The target is an archaeal transcriptional regulator of the Lrp/AsnC family: MVDKKSAEIDRSDIEEAMKSYYQDEPVKALIGLKVDTKYTDEIAKAVSLYENIVDVYLVTGDMDLLLKGYFENFKVLKDFLVKEVPKITGVKETKTMQVVTTFKEDGKVIDI

The starting binder is a nanobody: DVQLVESGGGLVQPGGSLRLSCAASGDTDNIKNMGWYRQAPGKQRELVATISTAGSAYYADSVKGRFTISRDNAKNTVYLQMNSLRPEDTAVYYCNANALVDIFTSREYWGQGTLVTVSS

Computed backbone of the complex, before any changes:
């Protein structure tokens, strides 16, 4: 099956992201947290209490924790980042990546 | 960008008091948490206290009951009232803040530090 917009992948991907931002569409996000290492376990527990957060990993690299979350819409993601995360002692920095397209997940090819 | 400037450090006798101040300047509208860390010679930097924009405070166990953090959001200034000071409180005290650069990103900012010496 050929998507009539497949030849415009950059525009299609941007259009889907814009819909999520403005039109109450569900949002998947990967959220990196840089943390005070003395509070890593406590922070991991705190973020795990949020039903929107489906995975929490301790990772190597620039960030310390990586969260995957599903949010009903962009406003819910924004409220989590702006209102809820700052309540958690020891979170120093955040960096969030909204997922635009999922090509494969849990070992299953989805959209390639 | 956010700049943090501490003041109020100095030499004090055990049992004495000091009040530290930290003023934020620059892009201050999106500052969320502010607080204080300290680092004694040869030791790791440690959290002393934090305070949210709503005024919720957290204290390290070593300072509970002796130190009080407070904040004036209109002046973008955080204070640390340090009472009943002990020699083990001797350290460089650093102001700390985190601020939203945008809705997806927050950054941590530090001051240069102010020395507190508690000496009998």
């Amino acid at each position: 099956m050929v998507d009539k917009k497949s030849a415009e992948i950059d525009r299609s991907d941007i259009e889907e992201a814009m819909k999520s931002y403005y039109q109450d569409e569900p949002v998947k996000a990967l959220i990196g947290l840089k943390v005070d290492t003395k509070y890593t376990d406590e922070i991991a527990k705190a973020v795990s209490l949020y039903e929107n957060i489906v995975d929490v990993y301790l990772v190597t690299g620039d960030m310390d924790l990586l969260l995957k979350g599903y949010f009903e819409n962009f406003k819910v993601l924004k409220d989590f980042l702006v209102k809820e995360v700052p309540k958690i002692t020891g979170v120093k920095e955040t960096k969030t990546m909204q997922v635009v397209t999922t090509f494969k997940e849990d070992g299953k090819v989805i959209d390639i | 960008d956010v700049q943090l400037v501490e003041s109020g450090g100095g030499l004090v006798q055990p049992g004495g008091s000091l009040r530290l101040s930290c003023a934020a300047s620059g892009d201050t509208d999106n500052i969320k948490n502010m607080g204080w860390y300290r680092q004694a010679p040869g030791k790791q930097r440690e959290l002393v206290a934090t305070i949210s924009t709503a005024g919720s405070a957290y204290y390290a166990d070593s300072v509970k009951g002796r130190f009080t953090i407070s904040r004036d959001n209109a002046k973008n200034t955080v204070y640390l009232q340090m009472n009943s000071l002990r020699p083990e409180d001797t350290a460089v005290y650093y102001c700390n803040a985190n601020a939203l650069v945008d809705i997806f990103t927050s950054r941590e900012y530090w001051g240069q530090g102010t020395l507190v010496t508690v000496s009998s």

The site combines a target strand (K92 to T96), neighboring helical residues such as F74, K78, V82 and P86, and loops carrying Y39 and T89. The binder's CDR3 loop pairs with the strand, CDR1 meets P86, and CDR2 reaches Y39 and T89. Numbering is sequential along each chain, with no antibody scheme.

Each candidate is made from the best design so far, called the parent. All structures and binding changes here are computed, not measured in a lab.

## F104Y and S106E

In CDR3, F104 rests against the target's F74 and T96, while S106 hydrogen-bonds to its T94. Is F104Y with S106E good or bad news for binding?

Bad news: predicted binding falls sharply, and no reliable pose emerges. An added hydroxyl or a longer, charged side chain could disturb the strand pairing, but their effects can't be separated.

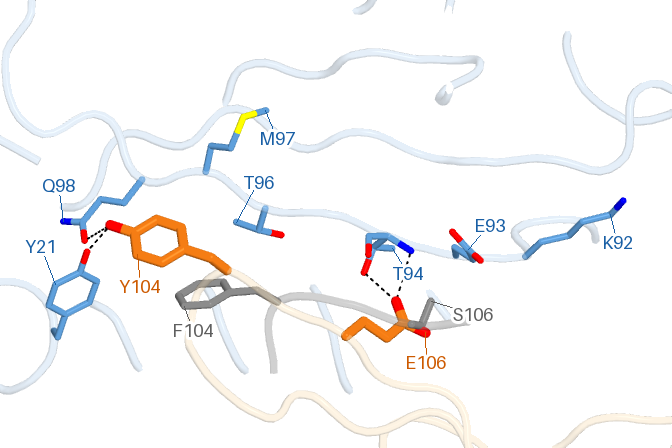
F104Y and S106E near target T94, T96 and Q98, with old side chains gray, new ones orange and target residues blue. Each close-up shows one of several predicted models, with close polar atoms joined by dashes; the text counts only contacts that most of the models share.

## Y58Q

CDR2's Y58 lies against the target's Y39 and T89 and hydrogen-bonds to Y39. Does the Y58Q candidate hold on more tightly?

Seemingly not; its modelled grip is similar, so the parent stays. Glutamine touches both neighbors without the hydrogen bond, suggesting that bond is dispensable. Elsewhere, the binder's T50 and S52 gain contacts, while its N33 loses a bond to target P86.

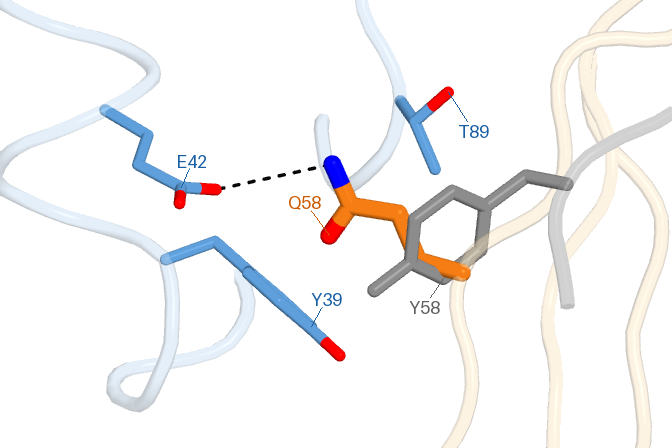
Y58Q beside target Y39, E42 and T89.

## S106N

The binder's S106 bonds to target T94 through both backbone and side chain. Does S106N alone improve binding?

No, it is predicted to bind far worse, with no dependable placement. Asparagine can also form hydrogen bonds, so its extra bulk is a likely problem.

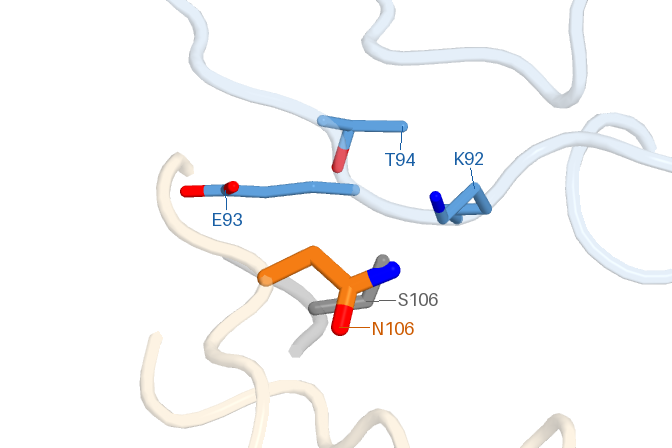
S106N facing target K92, E93 and T94.

## I103Y

CDR3's I103 nestles against the target's F74 and K78. Should we expect I103Y to keep, gain or lose binding?

It is likely to lose a great deal. No trustworthy pose shows why, though tyrosine's long ring may not fit against the helix.

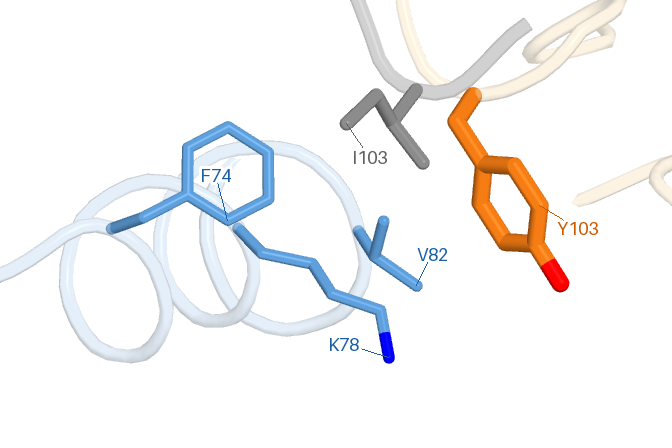
I103Y overlaid on the parent's pose, near target F74, K78 and V82.

## S106H and E108K

Along CDR3, S106 holds target T94, and E108 forms a salt bridge with target K92, close to the negatively charged E93. Which binds more tightly, the parent or a candidate with S106H and E108K?

The parent, by a wide predicted margin. The candidate's placement is uncertain. Histidine may crowd the strand, and lysine may repel K92 despite suiting E93.

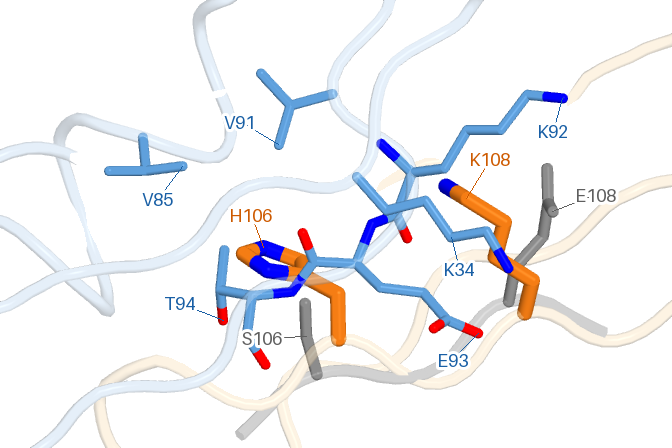
S106H and E108K overlaid on the parent's pose, along target K92, E93 and T94.

## S106Q and R107L

Next to S106 and its bonds to target T94, the binder's R107 only grazes target K92 and E93. What do S106Q and R107L together mean for binding?

Predicted binding suffers badly, leaving no convincing pose. After S106N, the larger residue at 106 is the natural suspect, though this pair doesn't isolate it.

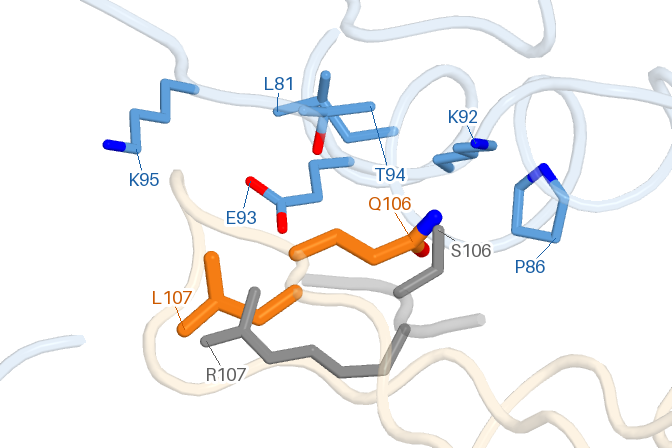
S106Q and R107L beside the target strand from K92 to K95.

## T53V and R107L

CDR2's T53 has no consistent target contact, and CDR3's R107 just brushes the strand. Do T53V and R107L tighten the hold?

Seemingly yes: predicted binding improves, and this becomes the parent. Neither new side chain gains a contact, so the cause is unclear. Binder N98 now bonds to the backbone of target V91, while S106 trades its side-chain hydrogen bonds for packing against target T94. R107L is tolerated here, which points further toward S106Q in the previous loss.

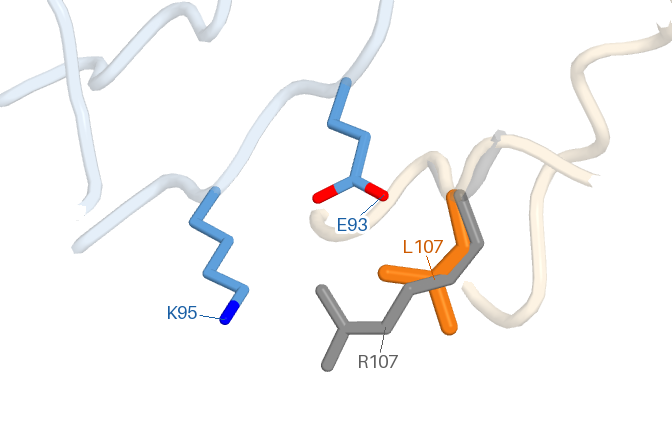
R107L near target E93 and K95.

## N98D and S106P

In CDR3, N98 bonds to target V91's backbone, and S106 pairs with the backbone of target T94. Do N98D and S106P make a better binder?

No, computed binding is far worse, and the pose is unresolved. Either could be responsible: proline lacks the backbone NH used in strand pairing, and aspartate lacks asparagine's hydrogen-bond donor.

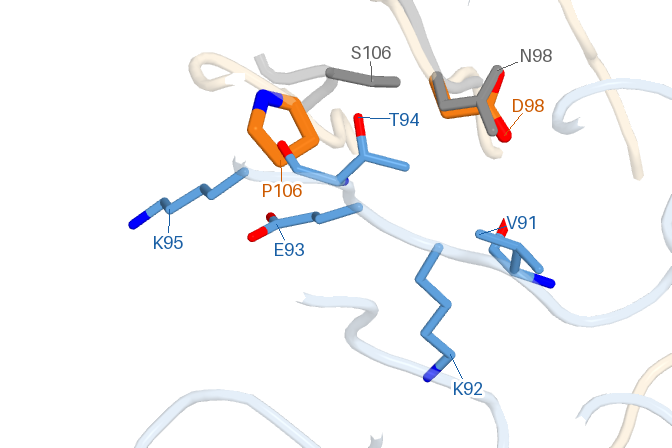
N98D and S106P overlaid on the parent's pose, along target V91 to K95.

## S106D and L107Y

Binder S106 sits against target T94, while L107 skims target K92 and E93. Would S106D with L107Y be expected to keep, gain or lose binding?

A large loss is likely, with no credible pose. Tyrosine's share is unknown, but aspartate fits the pattern of poorly tolerated replacements at 106.

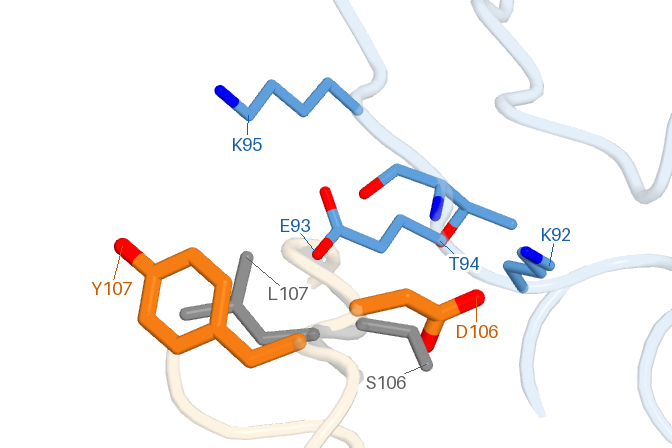
S106D and L107Y overlaid on the parent's pose, along target K92 to K95.

## Y58I

Back in CDR2, Y58 still touches target T89 and hydrogen-bonds to target Y39. Compare Y58I with the parent: which binds more tightly?

Y58I does in the prediction, and it is carried forward. Isoleucine contacts both residues without the hydrogen bond. The binder's Y37 and L47 now reach target D36, and its S52 meets target K87. A compact hydrophobic side chain may let this face settle more snugly.

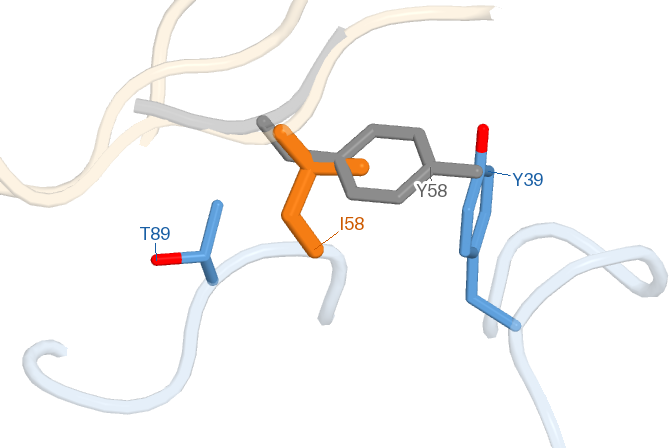
Y58I beside target Y39 and T89, with the old binder overlaid on the new pose.

## V53Y and F104I

Binder V53 now touches target P86, and F104 lies among target F74, L81 and T96. Are V53Y and F104I welcome or unwelcome news?

Unwelcome: modelled binding drops steeply, and no clear pose remains. Tyrosine may crowd P86, or isoleucine may poorly fill the space left by the ring.

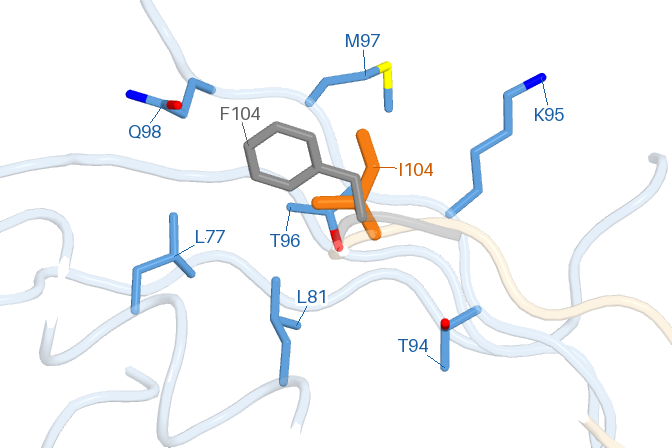
F104I overlaid on the parent's pose, near target L77, L81 and T96.

## L107E

CDR3's L107 makes only glancing contact with target K92 and E93. Does L107E strengthen the grip?

Apparently not; predicted binding is similar, and the parent stays. Glutamate hardly engages the target either, which probably explains the tolerance, although neighboring E108 loses a hydrogen bond to target E93.

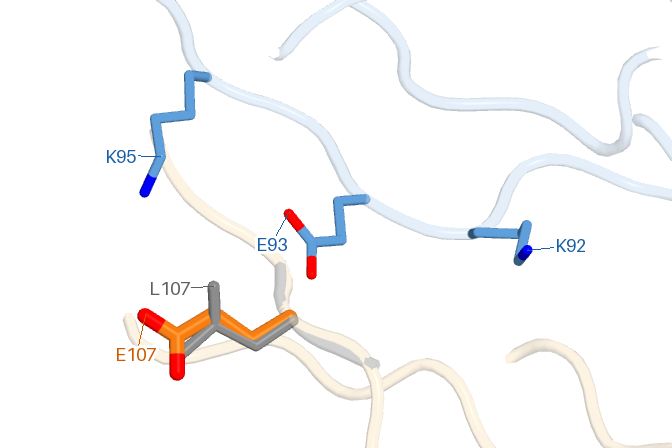
L107E near target K92, E93 and K95.

## I58L

Binder I58 leans on target Y39 and T89. Does I58L bind any better?

No, computed binding stays about the same, so isoleucine remains. Leucine makes the same contacts, suggesting that size and hydrophobicity matter more here than branching.

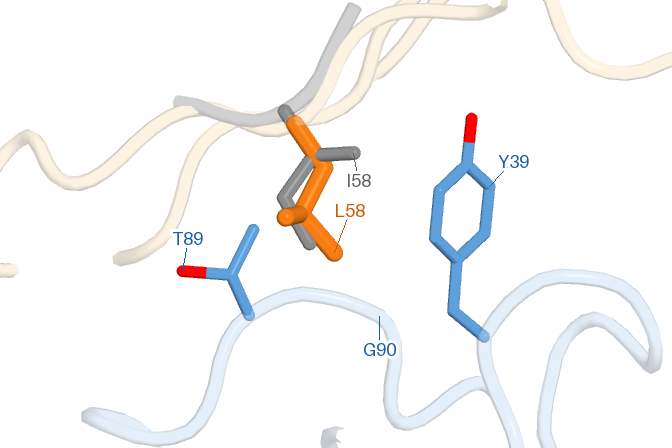
I58L beside target Y39, T89 and G90.

## I103N and F104L

CDR3's I103 and F104 together cover the target's F74, K78, L81 and T96. With I103N and F104L, is binding expected to hold, rise or fall?

It is expected to fall a long way. N103 keeps K78 but loses F74, while L104 retains its backbone pairing and touches target L77 in place of L81. Binder N98 and S106 also lose hydrogen bonds to the strand. Thinner hydrophobic cover plausibly loosens the loop, though neither replacement is tested alone.

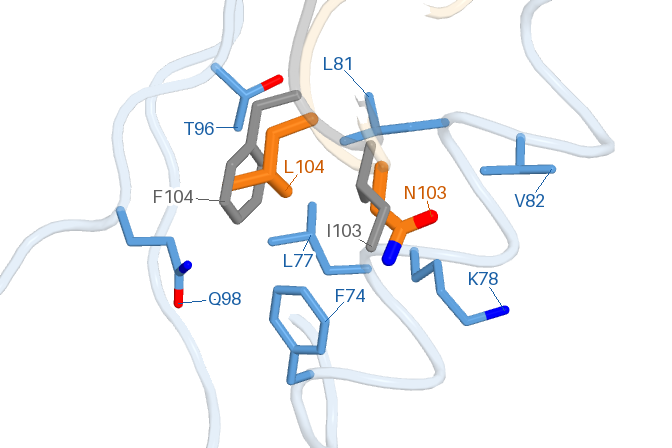
I103N and F104L among target F74, L77, K78, L81 and T96.

## K32N

CDR1's K32 rests on target P86. Which holds the target more tightly, K32N or the parent?

K32N is predicted to, and it becomes the parent. Asparagine keeps the P86 contact, while the binder's adjacent N33 gains packing against target T89 and a hydrogen bond to target G90's backbone. The shorter, neutral side chain may help its neighbor settle in.

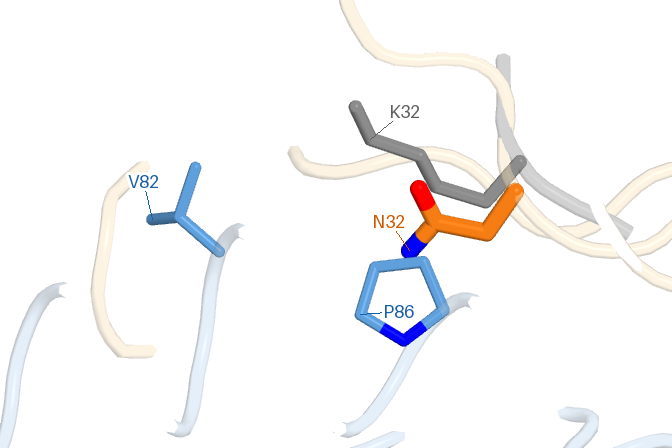
K32N near target V82 and P86.

## E108N

Binder E108 makes a salt bridge with target K92 but sits near the like charge of target E93. Is E108N good or bad news?

Bad news: predicted binding is far weaker, without a reliable pose. The salt bridge seems to be worth more than any relief from repulsion.

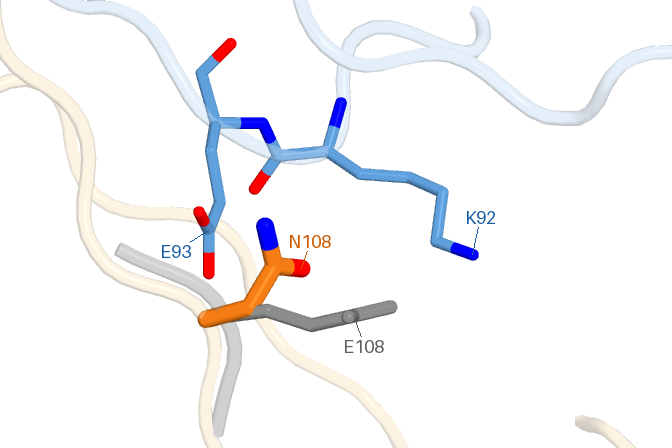
E108N overlaid on the parent's pose, beside target K92 and E93.

## I31L

CDR1's I31 makes no lasting contact with the target. Does I31L give a firmer hold?

Seemingly not; the modelled hold is similar, and the parent stays. Leucine also sits clear of the target, presumably leaving the interface undisturbed.

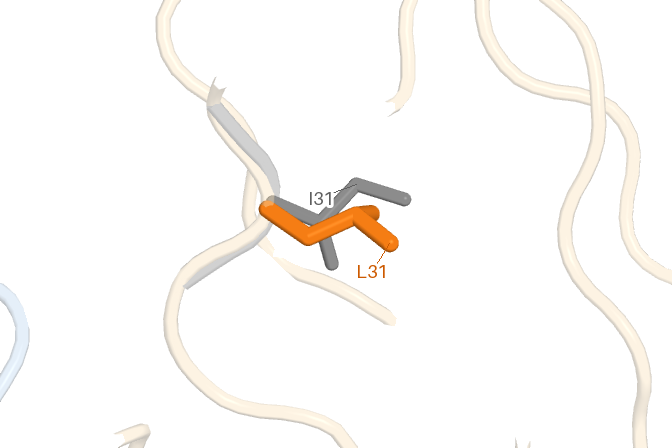
I31L, with no target residue close enough to draw.

## What this target wants

The best design carries K32N, T53V, Y58I and R107L. It has a confidently modelled interface and is predicted to bind far better than the starting nanobody.

Its sequence is: DVQLVESGGGLVQPGGSLRLSCAASGDTDNINNMGWYRQAPGKQRELVATISVAGSAIYADSVKGRFTISRDNAKNTVYLQMNSLRPEDTAVYYCNANALVDIFTSLEYWGQGTLVTVSS

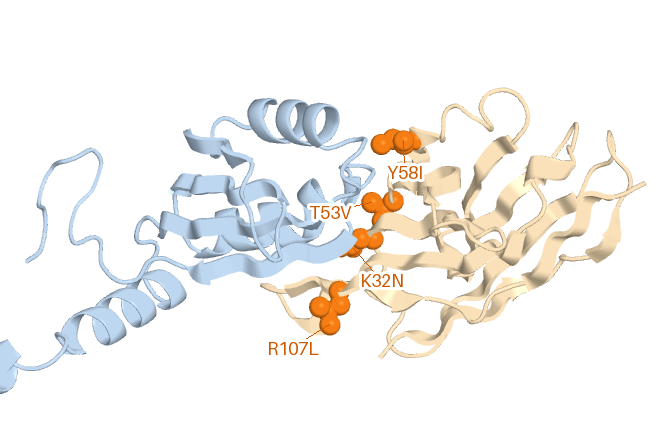
The final complex, with the target pale blue, the binder pale orange and the changed side chains as orange spheres.

The predictions favor a CDR3 that pairs backbone to backbone with the target's T94 and T96. That loop does best with hydrophobic I103 and aromatic F104 against target F74, a small serine at 106, and a negatively charged E108 facing target K92. Avoid tyrosine at 103, extra bulk at 106 and loss of the charge at 108. Every replacement of F104 also accompanies a large predicted loss, though always alongside another change.

There is more freedom around that core. The predictions favor isoleucine or leucine at binder position 58, against target Y39 and T89, and asparagine over lysine at 32, beside target P86. Binder V53 ends up against target P86 and K87, although its own contribution is never isolated. Positions 31 and 107 contribute little direct contact and appear to tolerate change.